# Reading a minibinder's interface with a DUF1905 protein

The target is a DUF1905 domain-containing protein from Methylophilus. The site combines aromatic residues on its strands with the surrounding loops.

Target sequence: MDGLSYSFNDVIKLWVGSKSTWHYVSLPLAMSDEIHTLSQYHQTKRRGWGAVKVDVAVQGQQWQTSIFPAFEDGRYALFLKADIRKQLGIAAGSEIAVTLTLLW

The starting 82-residue minibinder: ETFEEILRKYGFEPTAIRASPGSKTIFYAVKLSPEGSIVVTDNPKAEEEMKEVIKKLKKLGFKNVMNFYVNVEELYELLDLQ

Modelled complex:
């Protein structure tokens, strides 16, 4: 099942306040439900519940990371580390178009 | 290396929480600001217990709680995503 791709837009949000920040976008709920189901079907066991390895494409740049099911409703978050934000010129409040490719 | 030790390495002061006194699953809660908290555990089967832990935290005023089920490798990955 390698190579399944998903696309969505979101506005970059900050999680948490003055001393420590994570920047993230959230995957739509239906997309998150599909990814969760596929991760269980694929039988690639991860220790822990939930990180799913992805190839991410934004603004013509690609990199590999994990998405994490971070919310009570089961939606995944994609975190955007500082080096990537600098490379892409994005910050909290930027709307980005994201394409994820599952790396199972 | 324990979750508590890793969290302290990254500058957090974690609180160990169980859903009930007899539970074997330990949850580590960290408060980063008045508006945001993280709860992590290494037990992927502990969804119902996680709900109870979050409920307790919300009663104590921690209203924006993210929750993660991660092993040690995934915890490091998550913490490096700042």
């Amino acid at each position: 099942m390698d190579g399944l791709s998903y696309s969505f837009n979101d506005v970059i949000k900050l999680w948490v306040g003055s001393k420590s920040t994570w920047h993230y976008v959230s995957l739509p709920l239906a997309m998150s439900d599909e990814i969760h189901t596929l991760s269980q079907y694929h039988q690639t066991k991860r220790r822990g519940w939930g990180a799913v390895k992805v190839d991410v494409a934004v603004q013509g740049q690609q990199w590999q990371t994990s998405i994490f099911p971070a919310f009570e409703d089961g939606r995944y978050a994609l975190f955007l580390k500082a080096d990537i934000r600098k490379q892409l010129g994005i910050a909290a409040g930027s709307e980005i178009a994201v394409t994820l490719t599952l790396l199972w | 290396e324990t979750f508590e030790e890793i969290l302290r390495k990254y500058g957090f002061e974690p609180t160990a929480i169980r859903a009930s006194p007899g539970s074997k699953t330990i949850f580590y809660a960290v408060k980063l600001s008045p508006e945001g908290s993280i709860v992590v555990t290494d037990n992927p089967k502990a969804e119902e217990e996680m709900k109870e832990v979050i409920k307790k935290l919300k009663k104590l005023g921690f209203k924006n709680v993210m929750n993660f089920y991660v092993n040690v490798e995934e915890l490091y990955e998550l913490l490096d995503l700042q």

Nothing here is measured: all structures and binding outcomes are computed. Each mutant is made from the parent, the best design so far, and compared with it. Mutations are always in the binder.

## 1. L32D/K58I/E77P

Problem: Where does L32D/K58I/E77P land relative to the parent?

Solution: Below it, in the prediction. D32 trades contact with target W15 for hydrogen bonds to target S18. I58 loses the salt bridge to target E72, while P77 loses hydrogen bonds to target S66 and contact with target F68. Proline may also distort its helix, but no single mutation can be blamed.

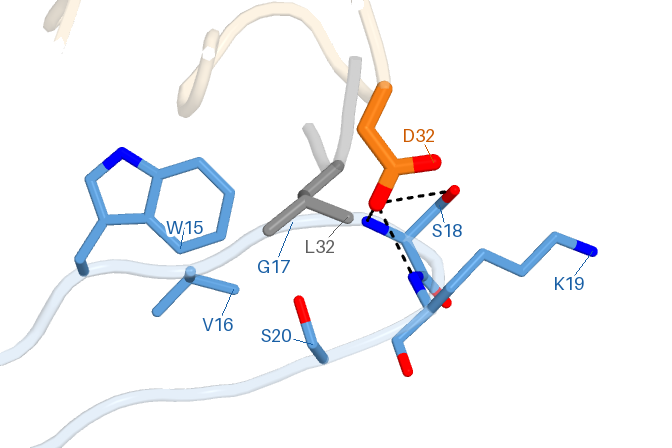
L32D beside target W15, G17 and S18, with the old side chain gray, the new one orange and target residues blue. Each close-up shows one of several predicted models, with close polar atoms joined by dashes; some don't hold up in repeat predictions, and the text doesn't count them.

## 2. E74D

Problem: Does E74D retain less affinity than the parent?

Solution: No, predicted affinity is about the same. This third-helix residue keeps its charge and still touches target A51, so a shorter acid seems tolerable. The parent stays.

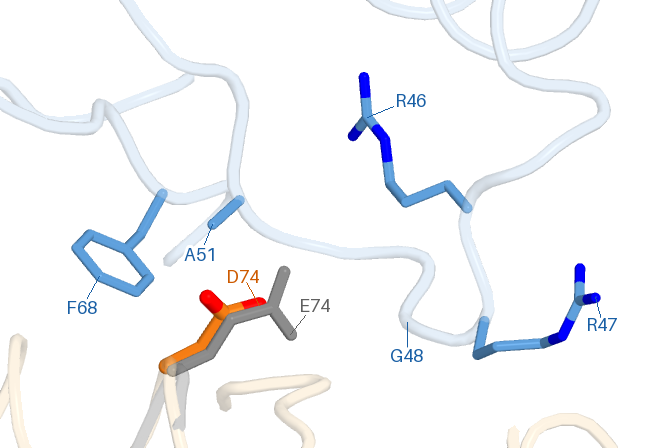
E74D near target R47 and A51.

## 3. M66L

Problem: Would M66L bind better or worse than the parent?

Solution: Better, the model predicts. On the fourth strand, leucine keeps methionine's contacts with target W15 and F71 but loses target Y24. Elsewhere, binder G11 and P44 gain hydrogen bonds to target K19 and W49, respectively, so the benefit may be indirect. This mutant becomes the parent.

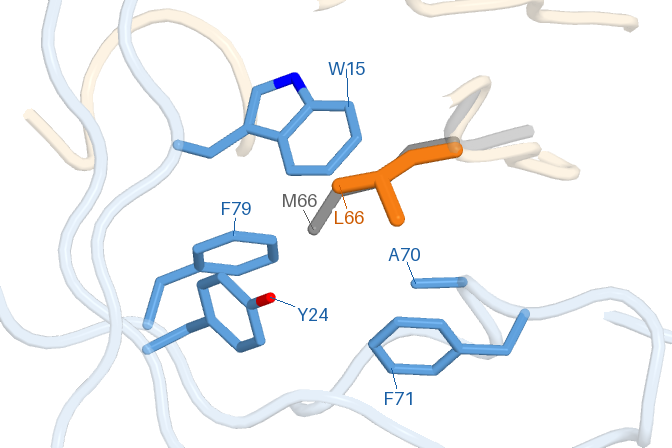
M66L among target W15, Y24 and F71.

## 4. P44T/I54N

Problem: If we introduce P44T/I54N, does binding go down?

Solution: Yes, predicted binding drops sharply. The binder's loop proline lies against target R46, G48 and W49, with a backbone hydrogen bond to W49; threonine keeps only R46. In the second helix, polar N54 scarcely reaches target E72, which isoleucine contacts. Either loss could matter.

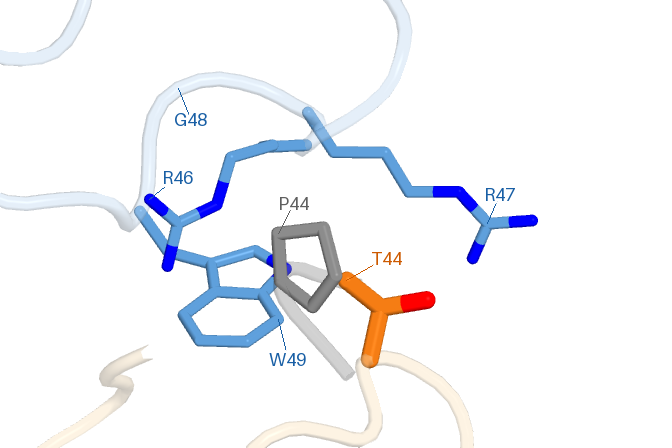
P44T beside target R46, G48 and W49.

## 5. K51N

Problem: Does K51N give the target a stronger partner?

Solution: No, a much weaker one is predicted. Neither residue at this second-helix position holds a lasting target contact, so direct contacts don't explain the result. The binder settles differently, losing hydrogen bonds to target V16, S18 and K19.

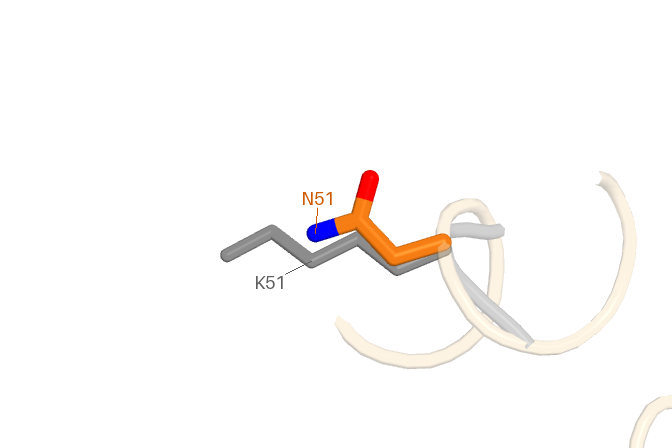
K51N, with the old binder overlaid on the new pose and no target residue close enough to draw.

## 6. F12D

Problem: Can F12D be regarded as beneficial for engaging the target?

Solution: No, it is computed to be highly detrimental. The loop phenylalanine only grazes target S20, whereas aspartate hydrogen-bonds to target S18 and K19. But the binder moves, and its G11 and L32 lose their own bonds to that loop. The new bonds may displace a better arrangement.

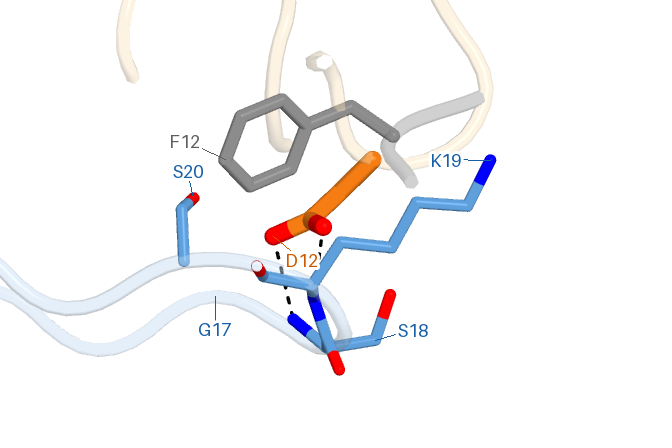
F12D near target S18, K19 and S20, with the old binder overlaid on the new pose.

## 7. V70S

Problem: Where does V70S rank against the parent?

Solution: Far below it, by prediction. Valine on the fourth strand rests against target F68. Small, polar serine loses that contact and merely brushes target R47 and G48 as the binder repositions, suggesting that valine's hydrophobic fit helps seat it.

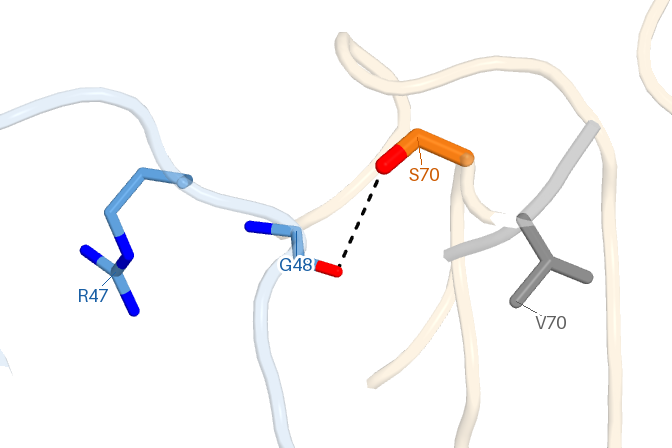
V70S near target R47 and G48, with the old binder overlaid on the new pose.

## 8. G36Y/P44G/K45Y

Problem: Does G36Y/P44G/K45Y hold less affinity than the parent?

Solution: No, it is predicted to hold more. On the third strand, Y36 covers target W15 and V16, where glycine offers almost nothing. G44 gives up proline's packing but keeps the backbone bond to target W49. Y45 extends lysine's contact with target R47 to R46 and G48, and hydrogen-bonds to that loop's backbone. Both rings plausibly add useful surface, though no mutation is isolated. All three carry forward.

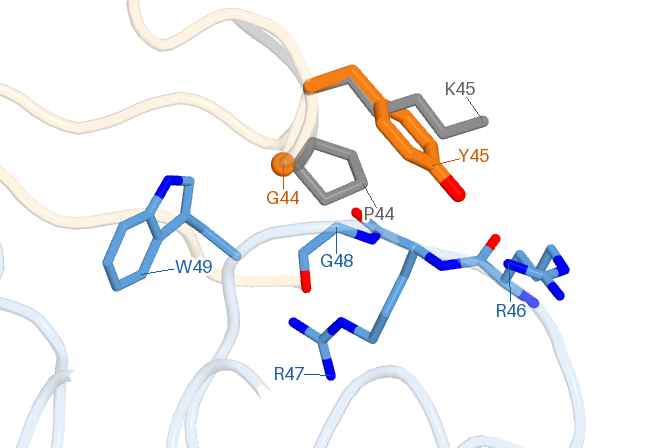
P44G/K45Y beside target R46, R47, G48 and W49.

## 9. Y36W/Y69N

Problem: Would Y36W/Y69N bind better or worse?

Solution: Far worse, according to the model. W36 keeps target W15 but loses V16. On the fourth strand, N69 still touches target W49 and adds a bond to its backbone, but loses target P69. Binder S37 also loses its bond to target W15. One or both tyrosines probably fit better than their replacements.

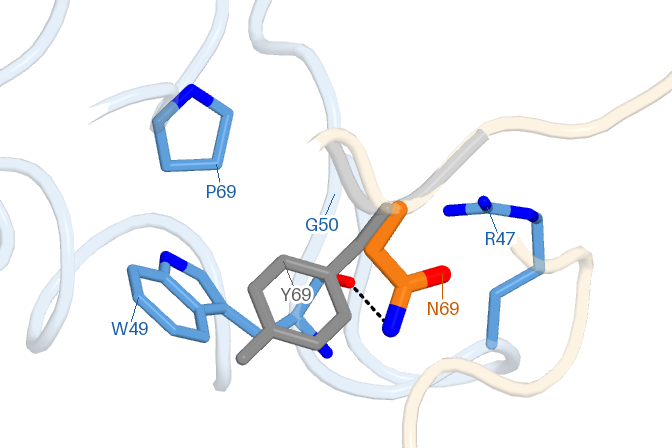
Y69N near target W49 and P69.

## 10. V70F

Problem: If we make V70F, does binding fall?

Solution: Yes, computed binding falls steeply. Phenylalanine still meets target F68, but binder L32, S33 and S37 lose hydrogen bonds to the target's W15–S18 stretch. Taken with V70S, this suggests a need for a compact hydrophobic side chain.

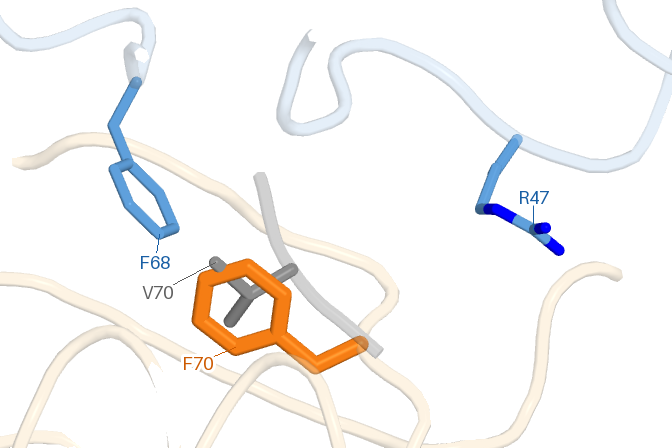
V70F near target R47 and F68.

## 11. V65Y

Problem: Does V65Y make a stronger partner than the parent?

Solution: No, a roughly equivalent one is predicted. Both residues at this fourth-strand position only skim target W15, so the ring probably has little to add. The parent is unchanged.

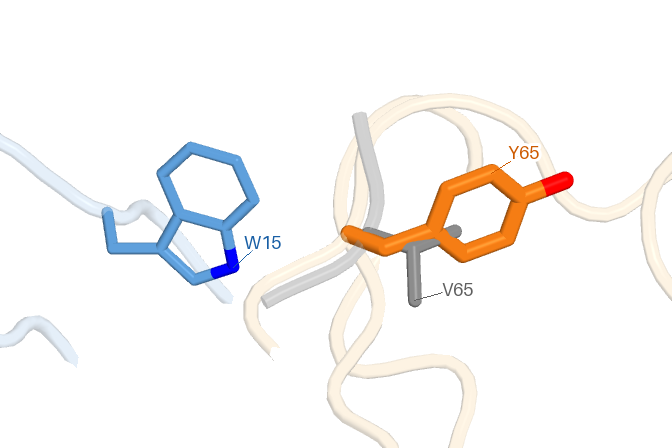
V65Y near target W15.

## 12. G44S/Y45V/L79V

Problem: Can G44S/Y45V/L79V be considered beneficial?

Solution: No, it is modelled as very detrimental. S44 loses the backbone bond to target W49, and V45 gives up tyrosine's hold on target R46–G48. In the third helix, V79 no longer reaches target W22. Both valines may be too short, though the three effects can't be separated.

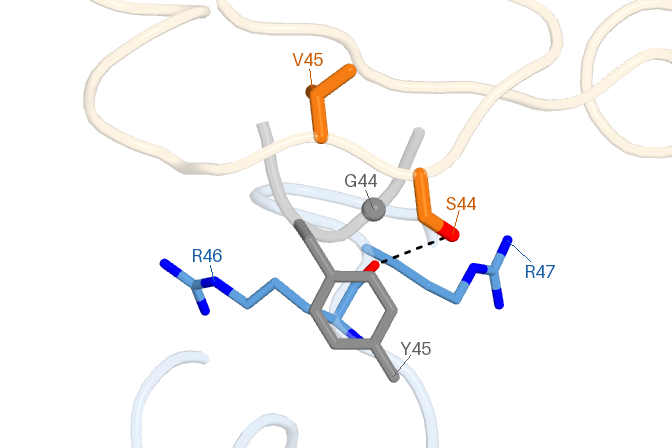
G44S/Y45V near target R46 and R47, with the old binder overlaid on the new pose.

## 13. L32F/I54L/L79F

Problem: Where does L32F/I54L/L79F land relative to the parent?

Solution: Far below it, in the model. On the second strand, F32 adds contacts with target W15 and G17. F79 keeps target W22, while L54 loses target E72. Binder S37 and G44 lose their backbone bonds to the target, perhaps because extra bulk disturbs the fit.

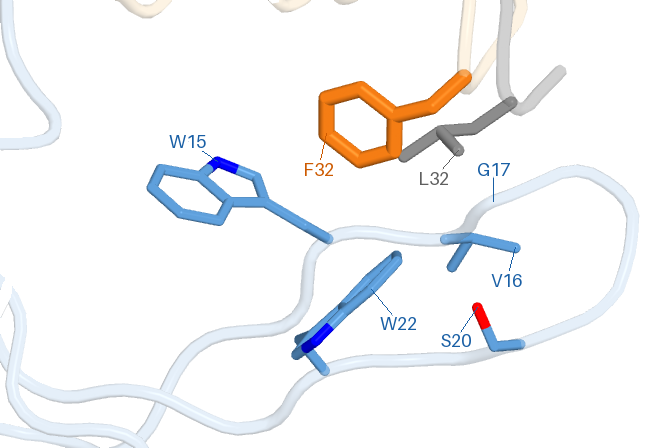
L32F among target W15, G17 and W22.

## 14. L32Y/Y45D/I54R

Problem: Does L32Y/Y45D/I54R retain less affinity?

Solution: Yes, less is predicted. Y32 adds hydrogen bonds to target S18 and S20. R54 forms a salt bridge with target E72, but binder K58 loses its own. D45 keeps only part of tyrosine's grip on target R46–G48. The losses apparently outweigh the gains.

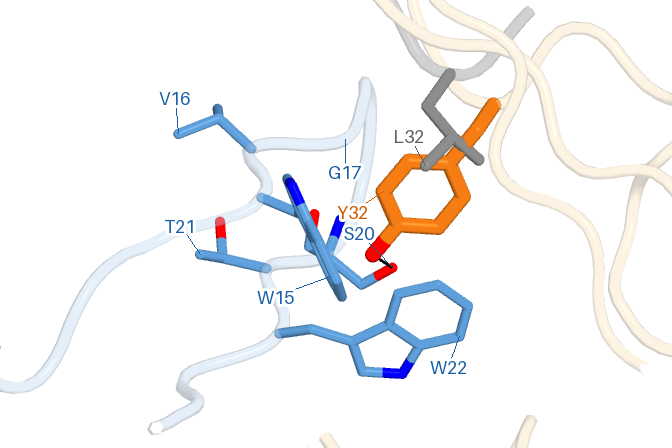
L32Y among target V16, S20 and W22.

## 15. Y69F

Problem: Would Y69F bind better or worse than the parent?

Solution: Worse, by prediction. Without its hydroxyl, the ring keeps target W49 but loses P69, and binder L79 slips off target W22. The hydroxyl may help position the ring, though no hydrogen bond from it to the target explains this.

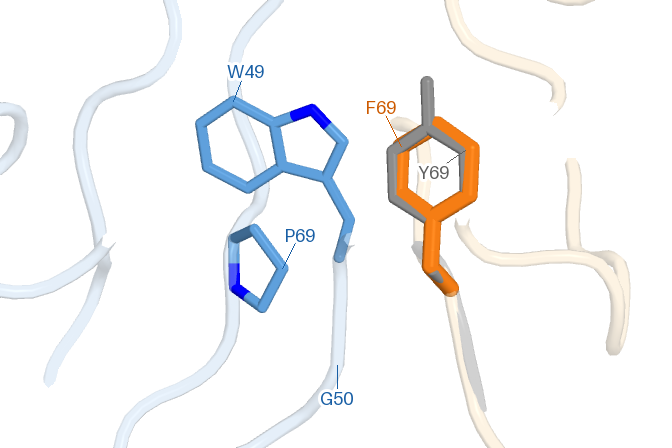
Y69F near target W49 and P69.

## 16. E47R/L66M

Problem: If we introduce E47R/L66M, does binding go down?

Solution: No, predicted binding goes up. In the binder's second helix, R47 stays against target W49 and swaps glutamate's hydrogen bond there for one to target E72's backbone. Flexible M66 keeps target W15, A70 and F71 and adds Y24 and F79. Since leucine wins in mutant 3, either arginine supplies the gain or methionine suits the changed surroundings. Both mutations are kept.

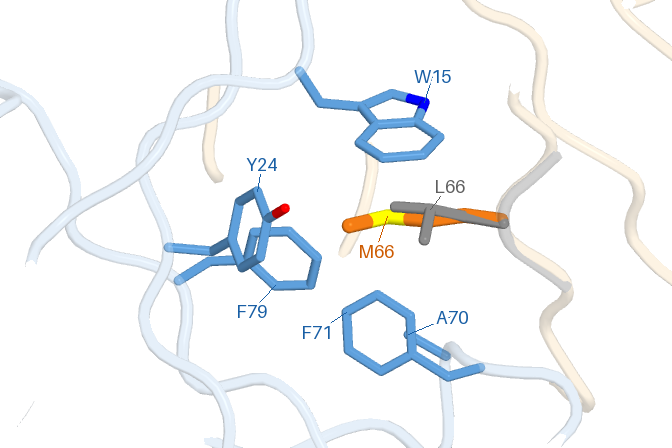
L66M among target W15, Y24, F71 and F79.

## What this target wants

Mutant 16 is the best overall, predicted to be far better than the start. It carries G36Y/P44G/K45Y/E47R, with position 66 back at methionine.

Final sequence: ETFEEILRKYGFEPTAIRASPGSKTIFYAVKLSPEYSIVVTDNGYAREEMKEVIKKLKKLGFKNVMNFYVNVEELYELLDLQ

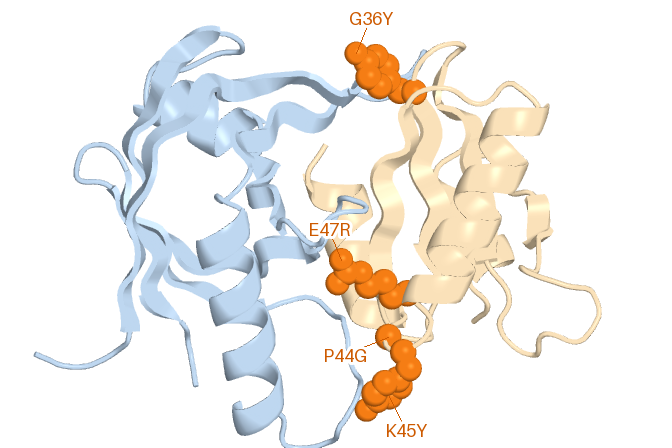
The final complex, with the target pale blue, the binder pale orange and side chains that differ from the start as orange spheres.

The predictions favor a hydrophobic face over the target's aromatics. Binder F68, V70, L78 and L81 surround target F68, binder L32 and L79 meet target W22, and methionine or leucine at binder position 66 covers target W15 and F71.

Around that face, they favor binder tyrosines at 36, 45 and 69, against target W15, R47–G48 and W49, respectively. The best design also bonds binder G44 to target W49, binder E77 to target S66, and binder R47 and K58 to target E72. Among these surrounding positions, only 69 is tested alone.

The predictions argue against serine or phenylalanine at binder position 70, losing the hydroxyl at 69, and combinations that shrink Y45 or enlarge L32. They also favor keeping binder F12 and K51, despite their having little or no target contact. A new contact is worth seeking only if the rest of the interface stays seated.